# Fitting a nanobody to S-ribosylhomocysteine lyase

On the surface of S-ribosylhomocysteine lyase from Helicobacter hepaticus, a short strand and its flanking loops lie beside a helix. This patch, which our nanobody covers, offers exposed backbone, hydrophobic side chains and a scattering of charges. All structures here are computed, so every effect on binding is a prediction rather than a measurement.

Target: MPLLDSFKVDHTKMPAPAVRLAKTMQTPKGDTISVFDLRFTRPNCELLSEKGIHTMEHLIAGFMREHLNNTRVEIIDISPMGCRTGFYMSVVGAPNEYNVKEAWESSMRDVLRICDEKDIPELNIYQCGTAKMHSLKEAQDIAQVVLDKGVSVMNTQELLLKDFA

Starting nanobody: QVQLQESGGGLVQAGGSLRLSCAASGRVSPRFGYGWYRQAPGKEREFVATINSSGFTNYADSVKGRFTISRDNAKNTVYLQMNSLKPEDTAVYYCAADEINNGYLRLAAEDWDYWGQGTQVTVSS

Predicted complex (target, then binder):
Amino acid sequence: MPLLDSFKVDHTKMPAPAVRLAKTMQTPKGDTISVFDLRFTRPNCELLSEKGIHTMEHLIAGFMREHLNNTRVEIIDISPMGCRTGFYMSVVGAPNEYNVKEAWESSMRDVLRICDEKDIPELNIYQCGTAKMHSLKEAQDIAQVVLDKGVSVMNTQELLLKDFA
Amino acid sequence: QVQLQESGGGLVQAGGSLRLSCAASGRVSPRFGYGWYRQAPGKEREFVATINSSGFTNYADSVKGRFTISRDNAKNTVYLQMNSLKPEDTAVYYCAADEINNGYLRLAAEDWDYWGQGTQVTVSS
């Protein structure tokens, strides 16, 4: 079983909310792919509710693209972590962590501006796997916590487990 | 100030059931979440279950499917229904409480501000 990069970092040292450049790679044709950890909660200490993280996923898919996509950066996907402590975001390009932090904080402000659950995108049985598992209120409470604490930048090298440093 | 009082512990045969209660009093907030933790002799306190103010729950793997946390907001009381009890469930069970933002569930024991004094659960084989 290959050891994935996410398993090489010490999750007990992760602050939250925080952004981390988790991985960079080059395609055979020379494009840069970057993967960012959008860590919402301290691992093993707190987790996001099922409805809250699910609605957040639907909302930040659009909002993050509005704030981060440009001629040099295109978001591929933003996927919730199975542990429900955050999201991984994969992009074509190499935005720095502070650009991602600003996009994330701006997206949280957009979440707070939503007035009606009908405005959650793809909220139906055809476009969502569990259309009843949503809560705008929980997503907005999550967004408020992220903004109240502020997003910090964390460094992968400072988090490496001893055997991989 | 918040005070927590657990009740409902006791001696039960393996395979049996118990229902624990935790009554909260004082400056209890609608935003309070609750947790159940347990500690066997010589071991560290371990997470059992948590519930937030919206009723969302999370369980330790060792109790999932057997234990149910629930709350009655009118009584400021949280419950732990324990079914299919095993000797390894023997421990002192503690209730914890704190304000928890909606959308969050708390797991880490050290993060809670308020604790009850505990109730003993003993499961005989």
């Amino acid at each position: 079983m290959p050891l994935l990069d996410s398993f090489k970092v010490d999750h007990t040292k992760m602050p939250a909310p925080a952004v981390r450049l988790a991985k960079t790679m080059q395609t055979p044709k020379g494009d840069t792919i970057s993967v960012f950890d959008l860590r919402f909660t301290r691992p093993n200490c707190e987790l996001l509710s099922e409805k809250g993280i699910h609605t957040m996923e639907h909302l930040i898919a659009g909002f993050m693209r509005e704030h981060l996509n440009n001629t040099r950066v295109e978001i591929i996907d933003i996927s919730p972590m199975g542990c429900r402590t955050g999201f991984y975001m994969s992009v074509v390009g190499a935005p720095n962590e502070y650009n991602v932090k600003e996009a994330w904080e701006s997206s949280m402000r957009d979440v707070l501006r939503i007035c009606d659950e009908k405005d959650i995108p793809e909220l139906n049985i055809y476009q969502c796997g569990t259309a009843k598992m949503h809560s705008l209120k929980e997503a907005q409470d999550i967004a408020q916590v992220v903004l109240d604490k502020g997003v910090s930048v964390m460094n992968t090298q400072e988090l490496l487990l001893k055997d991989f440093a | 100030q918040v005070q927590l009082q657990e009740s409902g512990g006791g001696l039960v045969q393996a395979g049996g059931s118990l229902r624990l209660s935790c009554a909260a009093s004082g400056r209890v907030s609608p935003r309070f979440g609750y947790g159940w933790y347990r500690q066997a002799p010589g071991k560290e306190r371990e997470f059992v279950a948590t519930i937030n103010s919206s009723g969302f729950t999370n369980y330790a793997d060792s109790v999932k499917g057997r234990f149910t946390i629930s709350r009655d907001n009118a009584k400021n009381t949280v419950y732990l229904q324990m079914n299919s009890l095993k000797p390894e469930d023997t421990a002192v069970y503690y209730c914890a409480a704190d304000e928890i933002n909606n959308g969050y569930l708390r797991l880490a024991a050290e993060d809670w501000d308020y604790w009850g004094q505990g109730t003993q659960v003993t499961v005989s084989s």

Numbering is sequential along each chain. The nanobody's CDR3 loop runs along target residues C45 to S49 and reaches the target helix around D141 and V145, while CDR2 sits near target R84. Each step modifies the baseline, the best design so far.

## Step 1

What does N102Y + G103K + A108V do in CDR3?

Prediction: It is expected to reduce affinity sharply, so the baseline stays. Originally, N102 hydrogen-bonds to target D141, while G103 and A108 pair with the backbone of target S49 and C45. The variant has no reliable placement; larger side chains may obstruct that close approach.

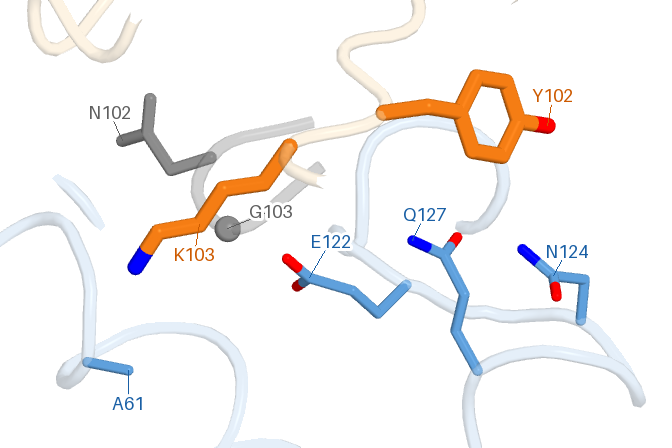
G103K + N102Y, with the old binder overlaid on the new pose, showing old side chains in gray, new in orange, and target A61, E122, N124 and Q127 in blue. The close-ups each come from a single predicted structure, whose polar contacts are dashed; some don't hold up in repeat predictions, and the text doesn't count them.

## Step 2

How does Y104I + L105V + D111E fare?

Prediction: This CDR3 set is expected to enhance affinity slightly and becomes the baseline. I104 rests against target E46, giving up tyrosine's contacts with target T41, L48, I142 and V145. V105 keeps the backbone bond to target L47 and adds contact with target S49. E111 retains the salt bridge to target R42 and reaches target C45, but approaches the like charge of target E46. These mixed changes don't clearly explain the gain.

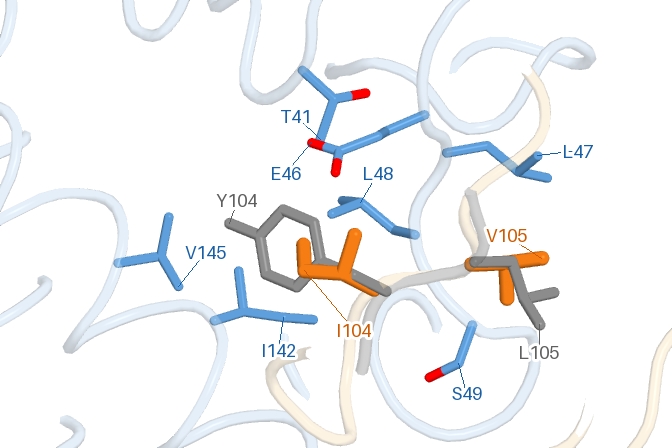
Y104I + L105V beside target T41, E46, L47, L48, I142 and V145.

## Step 3

What follows from F56S + N102S + I104Y + V105L?

Prediction: Enhanced affinity is expected, and all four replacements carry forward. Y104 again lies against target T41, L48, I142 and V145, a largely hydrophobic surface suited to its ring. L105 keeps valine's contacts. Where F56 and N102 only grazed the target, the small hydroxyl-bearing S56 and S102 hydrogen-bond to its E138 and D141. In CDR2, S54 also gains a bond to target E138, and N58 engages target L47 and R84.

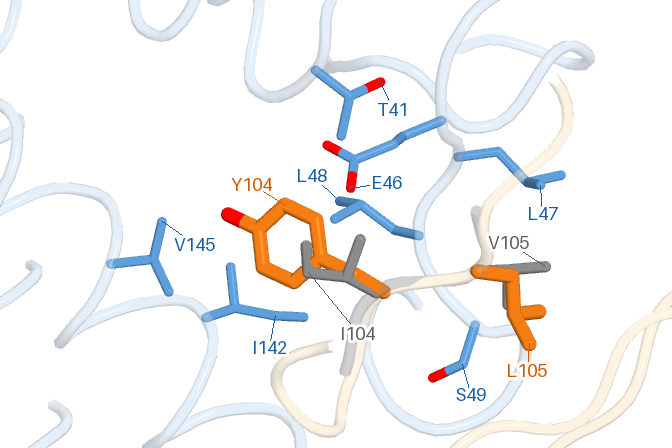
I104Y + V105L among target T41, L47, L48, S49, I142 and V145.

## Step 4

What happens with N101A + S102P + G103R + L105Y?

Prediction: A large reduction in affinity is expected, and the baseline holds. The original CDR3 residues span the target's helix (D141, V145) and strand region (L47, S49). The variant's position is uncertain, but proline removes a hydrogen-bonding side chain, and arginine may not fit where glycine did.

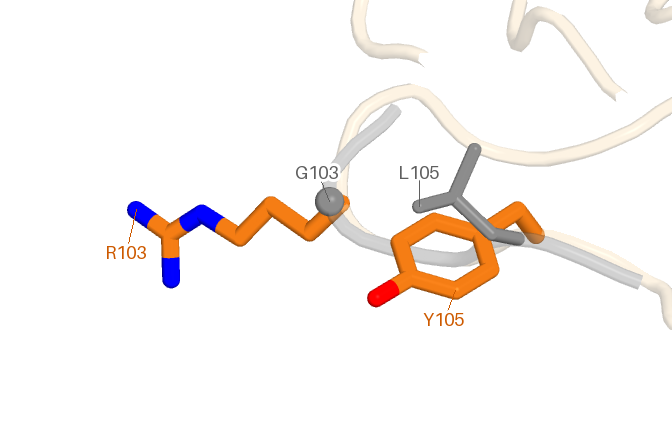
L105Y + G103R, with the old binder overlaid on the new pose and no target residue near enough to draw.

## Step 5

Where does S54R + L105I + L107Y + A108N lead?

Prediction: These replacements are expected to reduce affinity greatly and are dropped. In the baseline, S54 bonds to target E138, while L105, L107 and A108 pair with the backbone of target L47 and C45. No dependable complex emerges, possibly because the reshaped side chains disturb that pairing.

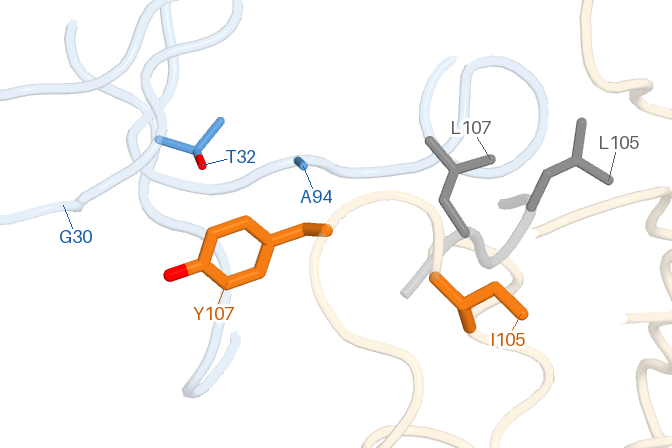
L107Y + L105I near target G30, T32 and A94, with the old binder superimposed on the new pose.

## Step 6

What about three tyrosines, S56Y + G103Y + L107Y?

Prediction: Much lower affinity is expected, leaving the baseline in place. The replaced residues hydrogen-bond to target E138, S49 and C45, respectively. Bulky rings could crowd those sites, though the modeled arrangement is too uncertain to tell.

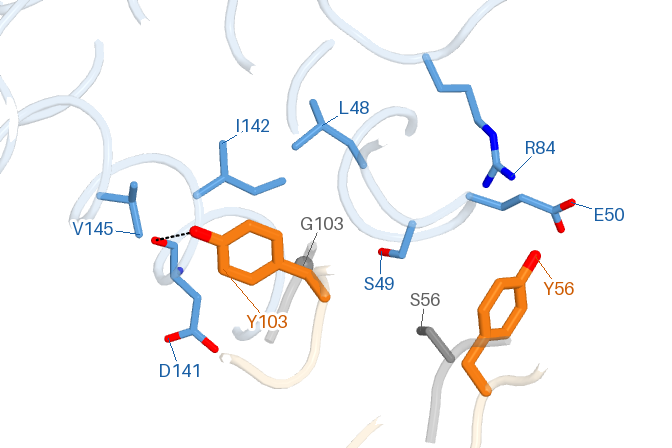
G103Y + S56Y with target L48, S49, E50, R84 and D141.

## Step 7

How does S54K + L107V compare?

Prediction: The pair is expected to reduce affinity and is not kept. Despite its positive charge, K54 only skims target E138 and K137, losing serine's hydrogen bond. S56 also loses its bond to target E138. V107 preserves the backbone bond to target C45, but appears too short to reproduce leucine's packing against target C45 and L47.

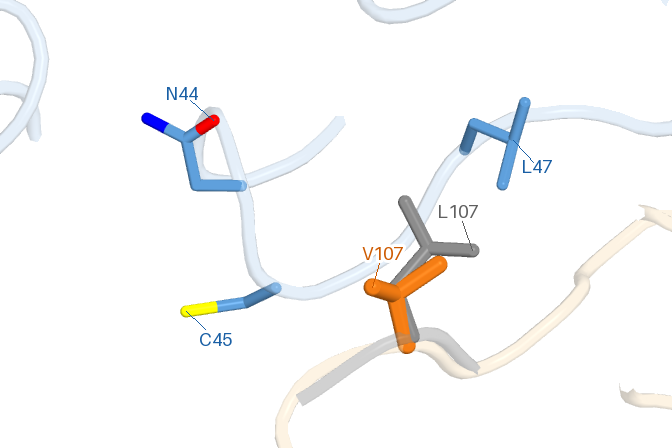
L107V beside target N44, C45 and L47.

## Step 8

What is the effect of S54H + R106Y + E111Y?

Prediction: Affinity is expected to fall, so the baseline stands. H54 still bonds to target E138, but the tyrosines remove the salt bridges from R106 to target E46 and from E111 to target R42. Y111's contact with target C45 and E46 may be a poor substitute for charge pairing. The nanobody's S56 and N58 lose contacts too.

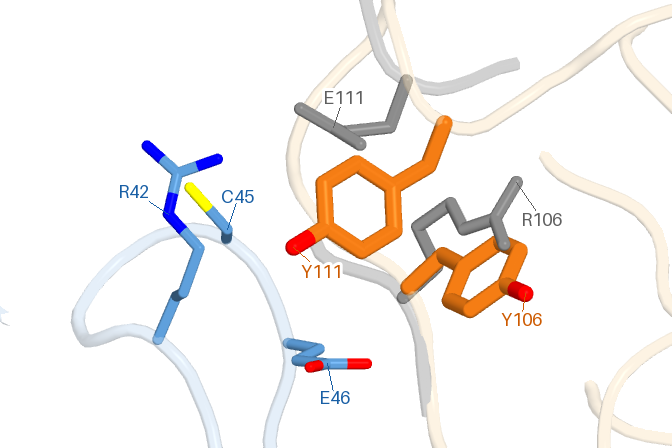
E111Y + R106Y near target R42, C45 and E46.

## Step 9

How does the design respond to S102N + L105I + R106G?

Prediction: This set is expected to reduce affinity steeply and is set aside. Glycine cannot make R106's salt bridge to target E46 and may loosen CDR3. The other replacements alter residues facing target D141 and L47. Without a trustworthy placement, the cause stays open.

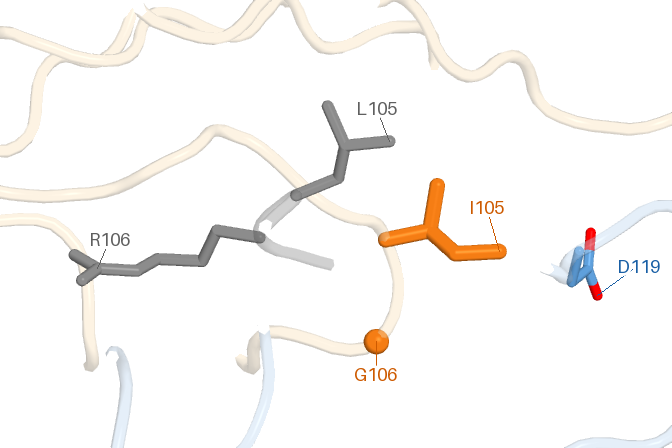
L105I + R106G with target D119, the old binder overlaid on the new pose.

## Step 10

What comes of N101P + E111D?

Prediction: The pair is expected to enhance affinity and joins the baseline. P101 keeps asparagine's contact with target V145 but not with target D141. D111 holds the salt bridge to target R42 with a shorter side chain. The contacts alone don't explain the improvement; both residues may reduce the flexibility CDR3 must surrender on binding.

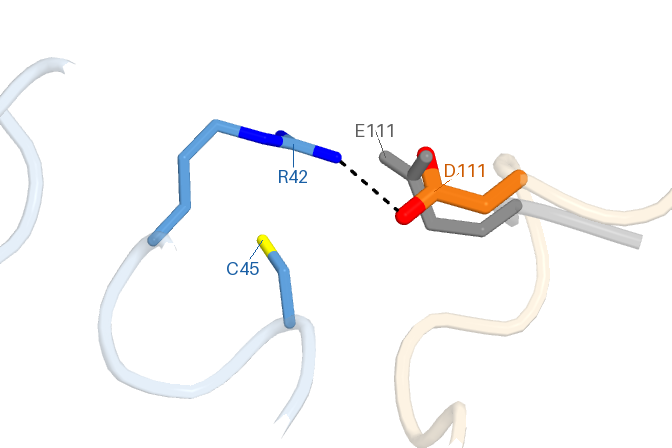
E111D next to target R42 and C45.

## Step 11

What does S54R + L105T + R106Y + L107K bring?

Prediction: Greatly reduced affinity is expected, and nothing carries forward. The set removes the leucines covering target L47, the charge paired with target E46 and the serine bonded to target E138. The complex cannot be placed reliably, although polar residues seem ill suited to covering a leucine.

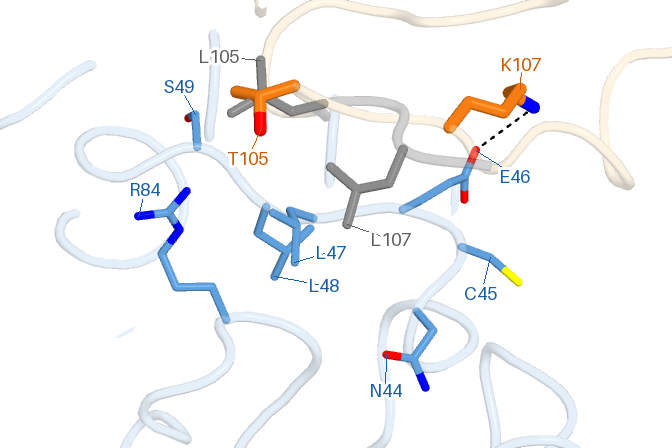
L105T + L107K along target N44 to S49, with target R84.

## Step 12

How does L105F + L107N + A108Q turn out?

Prediction: It is expected to reduce affinity substantially, so the baseline remains. F105 preserves leucine's contacts. N107 keeps its backbone bond but stops packing against target N44, C45 and L47, while Q108 trades the bond with target C45 for one to target N44's backbone. D111 also loses its salt bridge to target R42, suggesting that this end of CDR3 is unsettled.

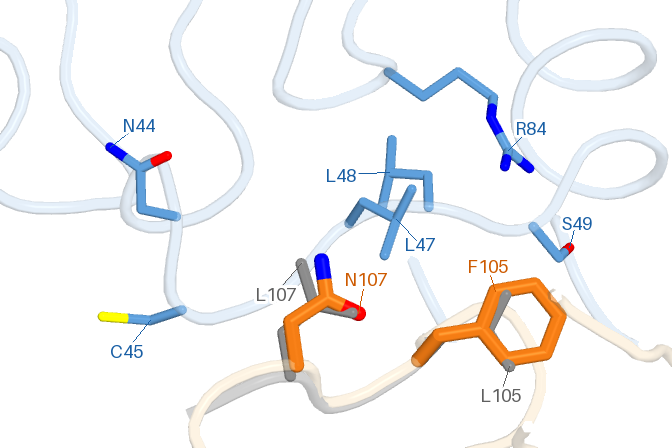
L105F + L107N beside target N44, C45, L47 and S49.

## Step 13

What changes with F32Y + G55D + N58Y?

Prediction: These replacements are expected to enhance affinity, giving a new baseline. In CDR2, Y58 stays against target L47 but loses asparagine's hydrogen bond to target R84. Its ring may cover the leucine better. Nanobody positions 32 (CDR1) and 55 (CDR2) make no persistent target contact before or after, so the source of the gain is unclear.

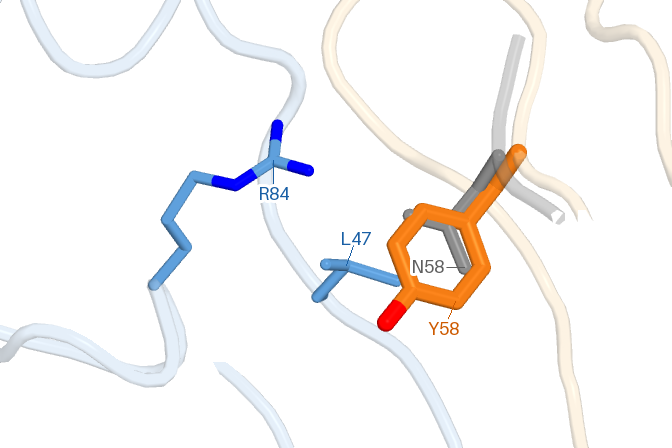
N58Y with target L47 and R84.

## Step 14

What results from Y104W + L105M + A108H + D111M?

Prediction: A large drop in affinity is expected, and the baseline is retained. W104, M105 and H108 keep their predecessors' contacts, and W104 also reaches target E46. Neutral M111 lies against target C45 and E46 but cannot form the salt bridge to target R42, while the nanobody's R31 nears the likewise positive target K137. Poorer charge matching may outweigh the preserved packing.

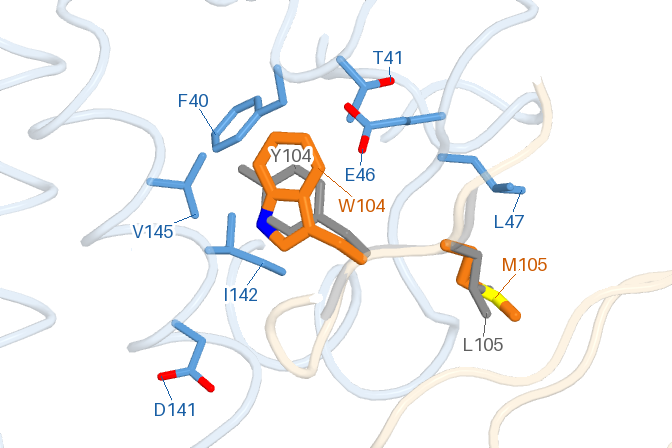
Y104W + L105M among target T41, E46, L47, I142 and V145.

## What this target wants

The best design comes from step 13, with predicted affinity far above the start's. It carries F32Y + G55D + F56S + N58Y + N101P + N102S.

Final nanobody: QVQLQESGGGLVQAGGSLRLSCAASGRVSPRYGYGWYRQAPGKEREFVATINSSDSTYYADSVKGRFTISRDNAKNTVYLQMNSLKPEDTAVYYCAADEIPSGYLRLAAEDWDYWGQGTQVTVSS

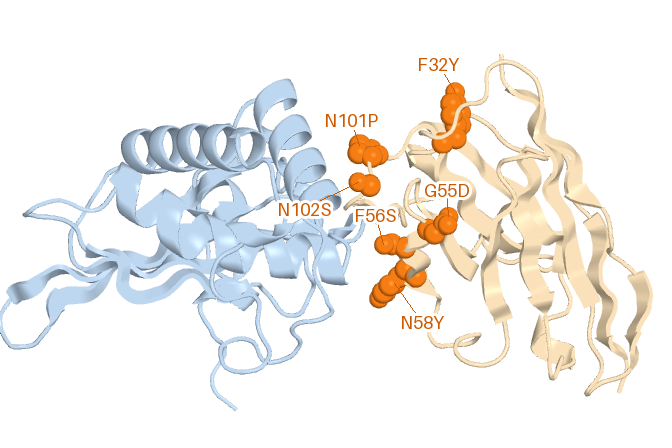
The final complex, with the target pale blue, the nanobody pale orange and side chains that differ from the start as orange spheres.

The predictions favor a CDR3 that pairs its backbone with target S49, L47 and C45 through G103, L105, L107 and A108. Hydrophobic packing surrounds that pairing: Y104 sits between the target's strand and helix, P101 meets target V145, and L105, L107 and Y58 cover target L47. Isoleucine at 104 and valine at 105 are tolerated in one combination.

At the polar edges, the predictions favor serines at nanobody positions 56 and 102, facing target E138 and D141. They also favor complementary charges, with R106 opposite target E46 and an acid at 111 opposite target R42.

They argue against enlarging the nanobody's S54, G103 or A108, replacing its L107, or neutralizing either salt bridge. Every variant with such a change fares worse, though always alongside other replacements, so each individual preference remains an inference.